Nanobody variants against an AlpA family transcriptional regulator

The target is an AlpA family transcriptional regulator from Alphaproteobacteria, possibly a single domain of it.

Target sequence: MKIIMKRGYCPKCLEELGVLNSPDQLRVLEAQGKFPRRVAPLMWDADEVDDWLERFTGIRPQRPVCDC

Starting nanobody, numbered sequentially along the chain: QVQLVESGGALVQPGGSLRLSCAASGFTSSTGYMRWYRQAPGKEREWVATIRLKYGQTAYEDSVKGRFTISRDDARNTVYLQMNSLKPEDTAVYYCAKIDLFDPDDGIYLSWGQGTQVTVSS

Co-folded model of the target and the binder:
Amino acid sequence: MKIIMKRGYCPKCLEELGVLNSPDQLRVLEAQGKFPRRVAPLMWDADEVDDWLERFTGIRPQRPVCDC
Amino acid sequence: QVQLVESGGALVQPGGSLRLSCAASGFTSSTGYMRWYRQAPGKEREWVATIRLKYGQTAYEDSVKGRFTISRDDARNTVYLQMNSLKPEDTAVYYCAKIDLFDPDDGIYLSWGQGTQVTVSS
Repeated sequence: MKIIMKRGYCPKCLEELGVLNSPDQLRVLEAQGKFPRRVAPLMWDADEVDDWLERFTGIRPQRPVCDC
Repeated sequence: QVQLVESGGALVQPGGSLRLSCAASGFTSSTGYMRWYRQAPGKEREWVATIRLKYGQTAYEDSVKGRFTISRDDARNTVYLQMNSLKPEDTAVYYCAKIDLFDPDDGIYLSWGQGTQVTVSS
């Protein structure tokens, strides 16, 4: 049985997803509840980011193959 | 320095088809999103379709699903909007846009073209 671990996105993953905001710009949105809060330094929950992108673009993204 | 040039707008009869083009230049990223919007007389500009530049994933506003197709030409940095089964309600100026930054409350910062007129009437 595989333990299901949350996949995280780093800034390189966000760039591949088309989120071109800098980590500092994202910090402002996170504090306002307008972007998923990071779960570790420079790391965001992949499911939450995918949901966020779908809401704003209409597209649930194909997940990137970036290595974090 | 982002430059977007729309073309292909015309007068067509209901039920007709039309392909709009958006030639893009002045940016170096192969990621991000491009969109079509439209604005009918007396109405606010509304979203029509989005394409994710990497992988070519797409989404559409409900009223155009099944009739409109957004696509891209990887080699020419051009985005298209194929419009089929056109209706008088599709009459609008169509704008191509590039999403540069996301900000849900302040709007998405978009680079805009100048627009191309599509008129659907009998």

All structures and changes in binding described here are computed predictions, not measurements.

1. Q: The binder's T31 hydrogen-bonds to the backbone of target E15 and touches E16, while its R52 bonds to the backbone of target E16 and Q62. What do T31→V and R52→M do? A: Predicted affinity rises, and this variant becomes the reference, the design on which further replacements are made. V31 meets target L20, and M52 lies against target L17 and P61. Nonpolar contact may suit this patch better, though neither replacement can be credited alone.

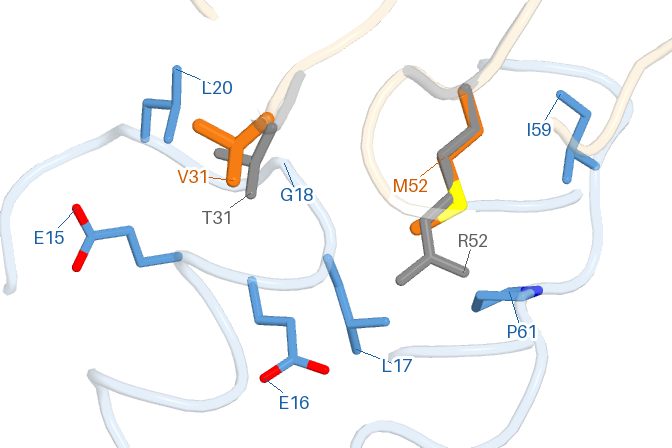
T31→V and R52→M near target E16, L17, L20 and P61, with old side chains gray, new ones orange and target residues blue. The close-ups each come from a single predicted structure, whose polar contacts are dashed; a bond that most other predictions lack is treated as absent in the text.

2. Q: The binder's Y33 hydrogen-bonds to the backbone of target L17 and touches G18, T57 and I59. Its Y55 bonds to target E16 and rests against E16 and Q62. How do Y33→W and Y55→R fare? A: Predicted affinity falls sharply. W33 keeps the same partners, while R55 forms a salt bridge with target E16 and reaches V65. These contacts do not readily explain so large a loss.

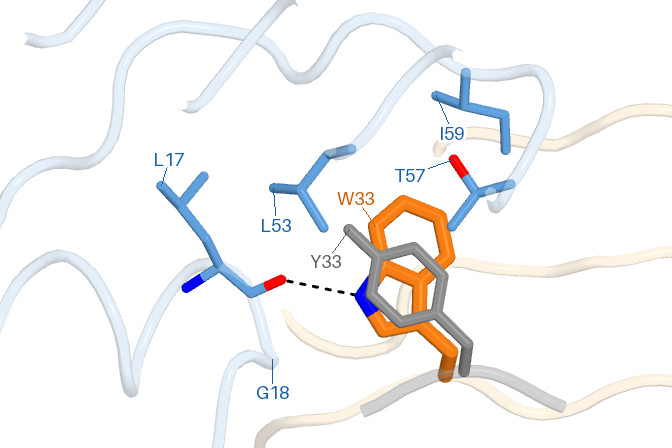
Y33→W beside target L17, G18, T57 and I59.

3. Q: The binder's R35 hydrogen-bonds to the backbone of target F56, and its T58 grazes target I59. What follows from R35→W and T58→V? A: Predicted affinity falls, so the reference stays. W35 leans on target T57 without the backbone bond, and V58 remains peripheral. A rigid indole probably cannot reach the backbone as flexible arginine does, although V58 may also contribute.

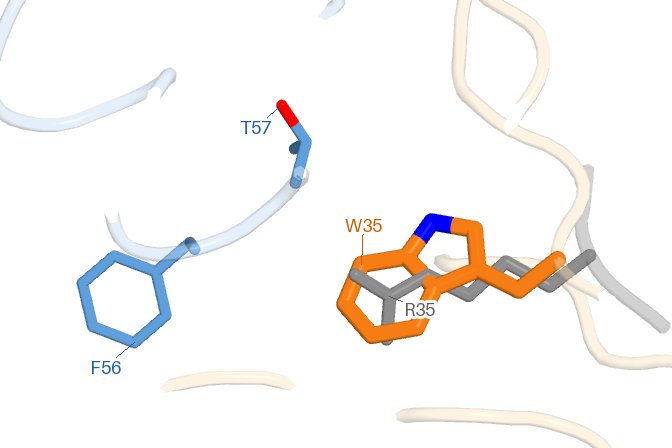
R35→W beside target F56 and T57.

4. Q: The binder's M52 touches target L17 and P61, and its I108 touches target F56. Its Q57 lies along target I59, P61 and Q62, bonding to the backbone of R60 and Q62. What happens with M52→A, Q57→L and I108→A? A: There is a large fall in predicted affinity. A52 only brushes target I59, A108 has no steady partner, and L57 keeps its neighbors without the hydrogen bonds. Shortening two hydrophobic side chains plausibly leaves target surface uncovered, but the three effects cannot be separated.

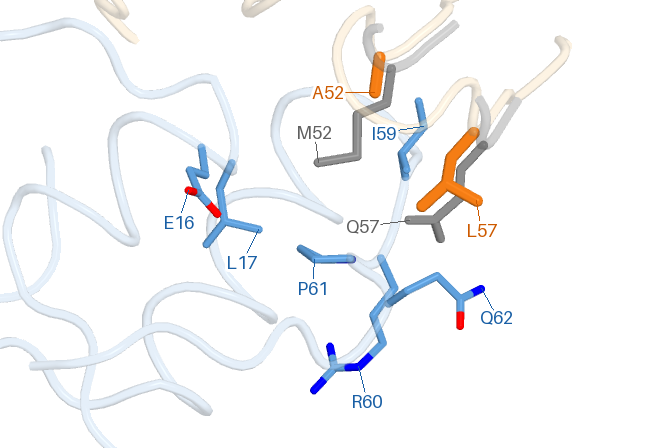
M52→A and Q57→L near target L17, I59, R60, P61 and Q62.

5. Q: The binder's F102 sits against target W52, L53, F56 and T57, and its Q57 follows the target loop from I59 to Q62. What if F102→Y accompanies Q57→L? A: Predicted affinity falls steeply. Y102 loses those contacts and makes a bond from its backbone to target N21, while L57 touches only target I59 and P61. The added hydroxyl may be hard to bury against this largely hydrophobic patch, though L57 could share the blame.

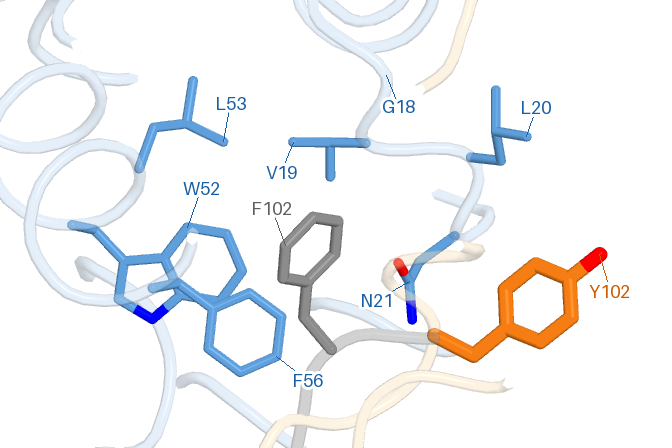
F102→Y among target N21, W52, L53 and F56.

6. Q: The binder's T50 rests on target I59, and its Y55 contacts target E16 and Q62. What is the effect of T50→E and Y55→N? A: Predicted affinity falls far below the reference. The nanobody cannot be placed reliably on the target, so new contacts are unknown. One possible cause is the cost of putting a charged carboxylate against an isoleucine.

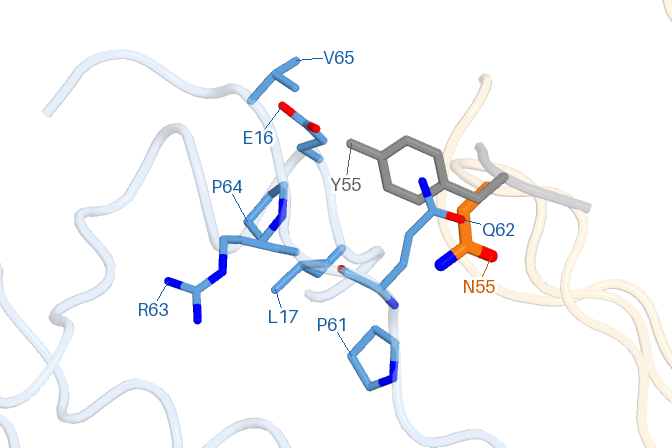
Y55→N, laid onto the earlier design's pose, near target E16, P61 and Q62.

7. Q: The binder's I51 grazes target I59, and its Q57 both touches and hydrogen-bonds to the target's I59 to Q62 stretch. Where do I51→L and Q57→A lead? A: They lead to a fall in predicted affinity. L51 makes no lasting contact, and A57 reaches only target I59. Alanine is probably too short to span the loop, although an indirect effect of L51 is possible.

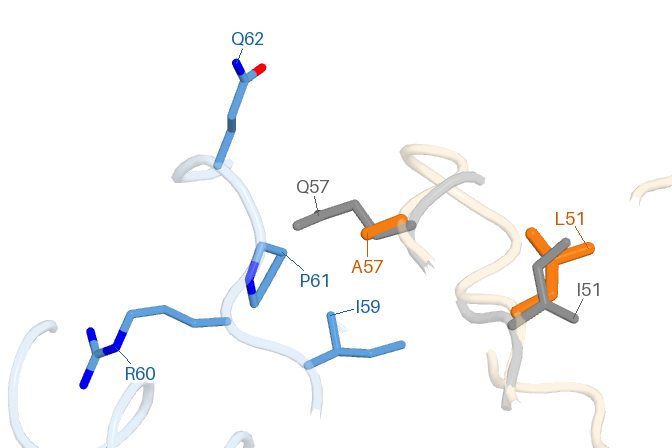
I51→L and Q57→A beside target I59, R60, P61 and Q62.

8. Q: The binder's V31 touches target L20, while its Y33 bonds to the backbone of target L17 and covers G18, T57 and I59. How do V31→G and Y33→P compare with the reference? A: Predicted affinity falls heavily, and no dependable bound arrangement emerges. Proline cannot supply tyrosine's hydrogen bond, and both replacements may alter the shape of the binder's CDR1 loop.

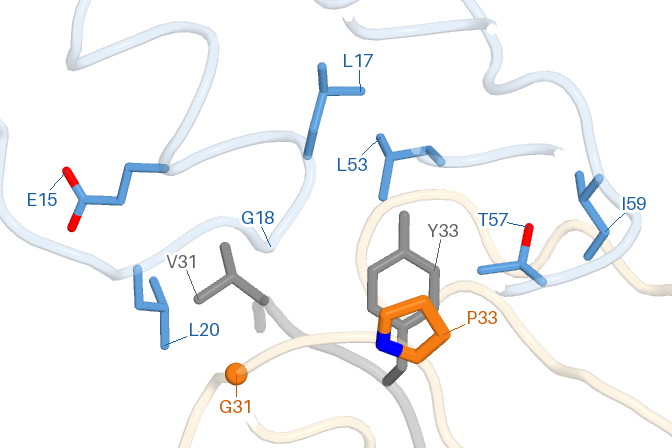
V31→G and Y33→P near target L17, G18, L20 and T57.

9. Q: The binder's Y55 contacts target E16 and Q62, its Q57 bonds to the backbone of target R60 and Q62, and its P104 touches target K34. What comes of Y55→Q, Q57→K and P104→S? A: Predicted affinity rises, and all three replacements enter the reference. Q55 touches target P61 and Q62 and bonds to the latter's backbone. K57 lies along target I59, P61 and Q62 without glutamine's hydrogen bonds, so those appear dispensable here. S104 adds a bond from its backbone to target K34. Elsewhere, M52 gains target I59, and the binder's K54 forms a salt bridge with target E16. The gain may be shared among these adjustments.

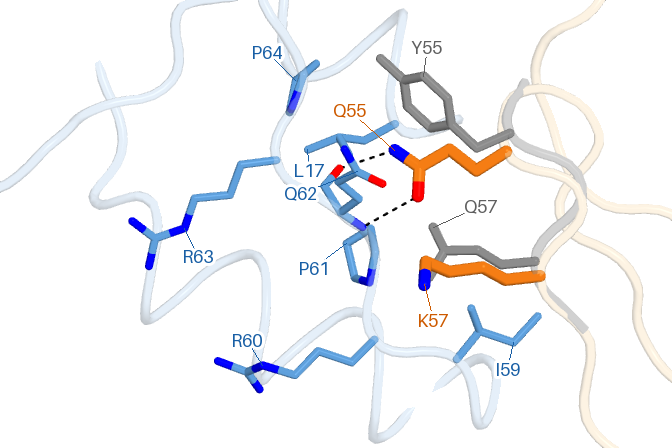
Y55→Q and Q57→K beside target I59, R60, P61 and Q62.

10. Q: The binder's M52 now touches target L17, I59 and P61, and its S104 bonds to target K34. What do M52→S and S104→P do? A: Predicted affinity falls sharply. S52 only skims target I59, and P104 has no steady contact. Serine likely leaves the hydrophobic patch unfilled, and proline, lacking a backbone NH, may be unable to preserve the bond.

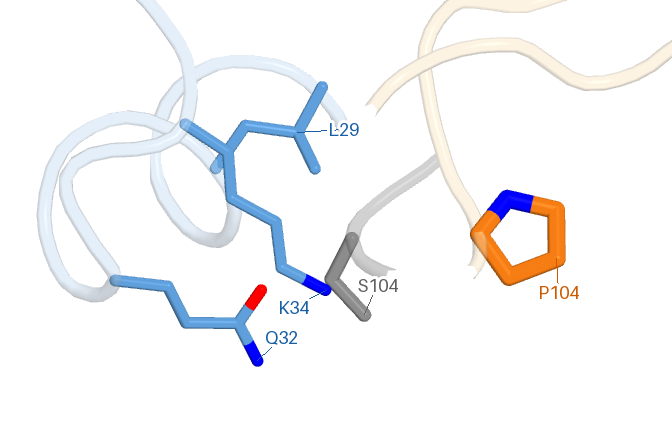
S104→P near target L29, Q32 and K34.

11. Q: The binder's Q55 engages target P61 and Q62, and its S104 engages target K34. How do Q55→T and S104→Q fare? A: The fall in predicted affinity is large, and the modelled complex is too uncertain for contacts to explain it. Threonine may be too short to reach the target backbone, or glutamine too bulky at binder position 104.

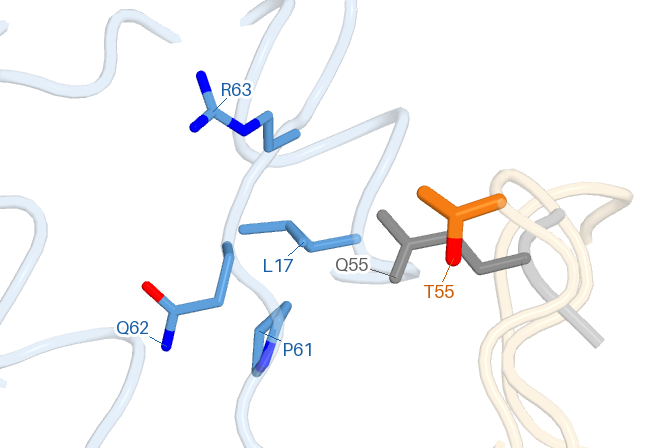
Q55→T near target L17, P61, Q62 and R63.

12. Q: The binder's Y33 bonds to the backbone of target L17 and touches G18 and T57, while its I108 brushes target F56. What follows from Y33→R and I108→L? A: Predicted affinity falls steeply, with no trustworthy placement of the nanobody. Since I108→L is conservative and peripheral, exchanging tyrosine's ring for a flexible, charged chain is the likelier cause.

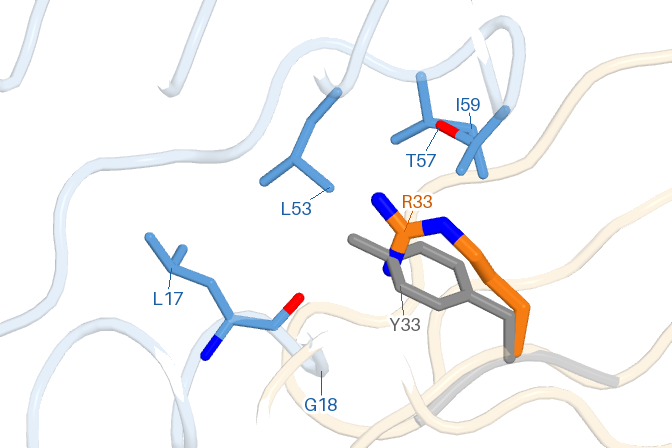
Y33→R, laid onto the earlier design's pose, near target L17, G18 and T57.

13. Q: The binder's Q55 touches target P61 and bonds to the backbone of Q62, and its L101 rests on target N21. What happens with Q55→R and L101→G? A: Predicted affinity falls. R55 merely skims target R63, P64 and V65, and G101 hardly reaches target N21. The binder's K57, F102 and S104 also lose interactions, which suggests loosening across both CDR2 and CDR3.

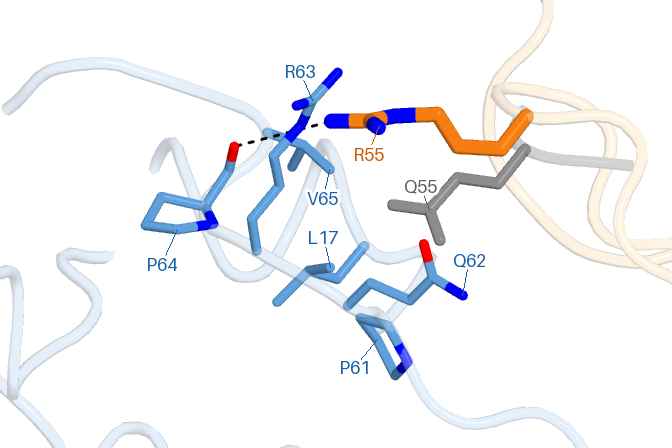
Q55→R beside target P61, Q62, R63, P64 and V65.

14. Q: In the reference, V31 touches target E16, Y33 engages target L17, G18 and T57, and M52 covers target L17, I59 and P61. What is the effect of V31→T, Y33→W and M52→S? A: Predicted affinity falls a long way. The nanobody shifts, bringing T31 to target G18 and W33 to target L53, F56 and T57, while S52 only grazes target I59. New hydrogen bonds elsewhere apparently fail to offset losing tyrosine's bond and methionine's coverage.

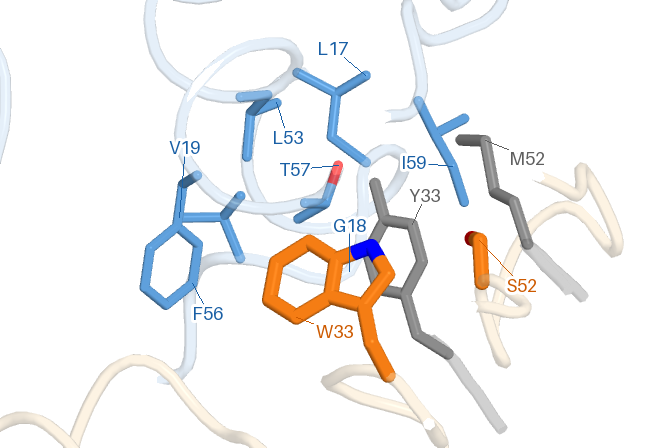
Y33→W and M52→S near target L17, L53, F56, T57 and I59.

15. Q: The binder's V31 touches target E16, and its K57 lies along target I59, P61 and Q62. Where do V31→T and K57→E lead? A: A large fall in predicted affinity follows. T31 makes only glancing contacts, and E57 hydrogen-bonds to target Q62 but leaves I59 and P61. A carboxylate probably suits those nonpolar residues less well than lysine's long hydrocarbon stem or neutral glutamine, though T31 may contribute.

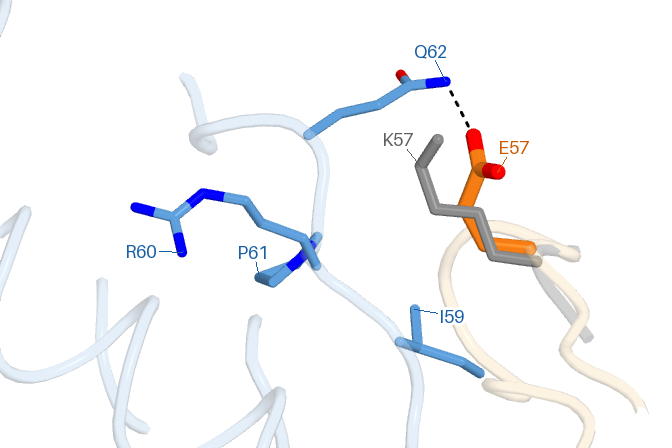
K57→E beside target I59, R60, P61 and Q62.

16. Q: The binder's Y33 bonds to the backbone of target L17 and touches G18 and T57, and its I108 grazes target F56. What comes of Y33→I and I108→R? A: Predicted affinity falls heavily. The nanobody moves, I33 retains only target T57, and R108 finds no steady partner. The binder's M52 also loses target L17, suggesting that tyrosine helps hold the neighboring loop in register.

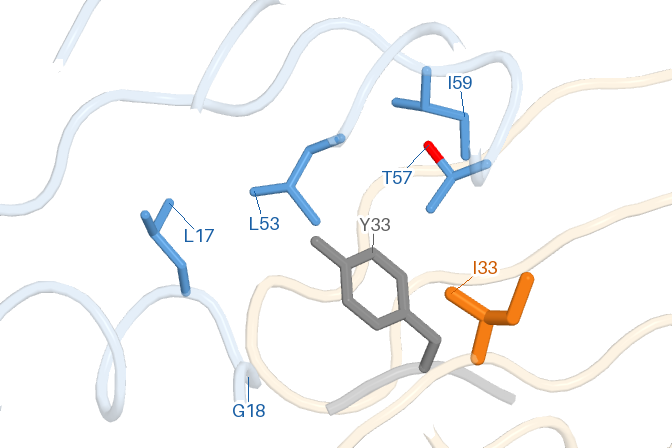
Y33→I near target L17, G18, T57 and I59.

The best design overall is variant 9, which carries T31→V, R52→M, Y55→Q, Q57→K and P104→S. Its predicted affinity is far above that of the starting nanobody, and its interface is modelled with confidence.

Final sequence: QVQLVESGGALVQPGGSLRLSCAASGFTSSVGYMRWYRQAPGKEREWVATIMLKQGKTAYEDSVKGRFTISRDDARNTVYLQMNSLKPEDTAVYYCAKIDLFDSDDGIYLSWGQGTQVTVSS

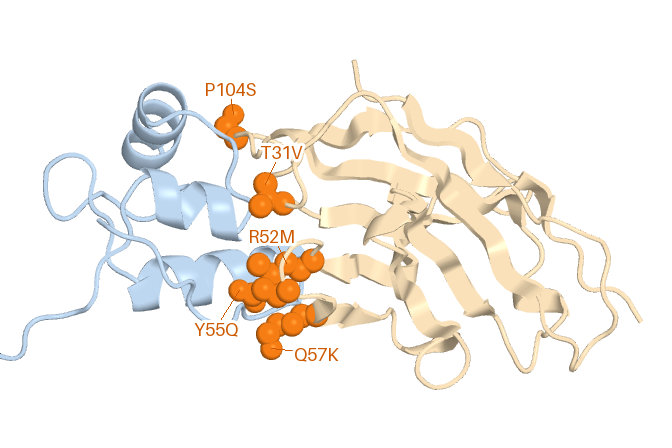
The whole final complex, with the target pale blue, the binder pale orange and side chains that differ from the start as orange spheres.

Every variant combines replacements, so preferences at single positions are inferences. In CDR1, the predictions favor Y33 and R35, which bond to the backbone of target L17 and F56 respectively, with a small nonpolar V31 nearby. In CDR2, they favor a long hydrophobic M52 across target L17, I59 and P61, an uncharged T50 against target I59, and a positive K54 beside target E16. They also favor Q55, whose amide reaches the backbone of target Q62, and a long K57 along the same loop. In CDR3, they favor L101 on target N21, the nonpolar ring of F102 against target V19, W52, L53 and T57, and a small S104 whose backbone bonds to target K34.

The predictions disfavor variants that replace the binder's Y33, shorten its residue 52, put glutamate at its positions 50 or 57, or add a hydroxyl to its F102. Variants with arginine, asparagine or threonine at binder position 55, or leucine or alanine at 57, also fare poorly.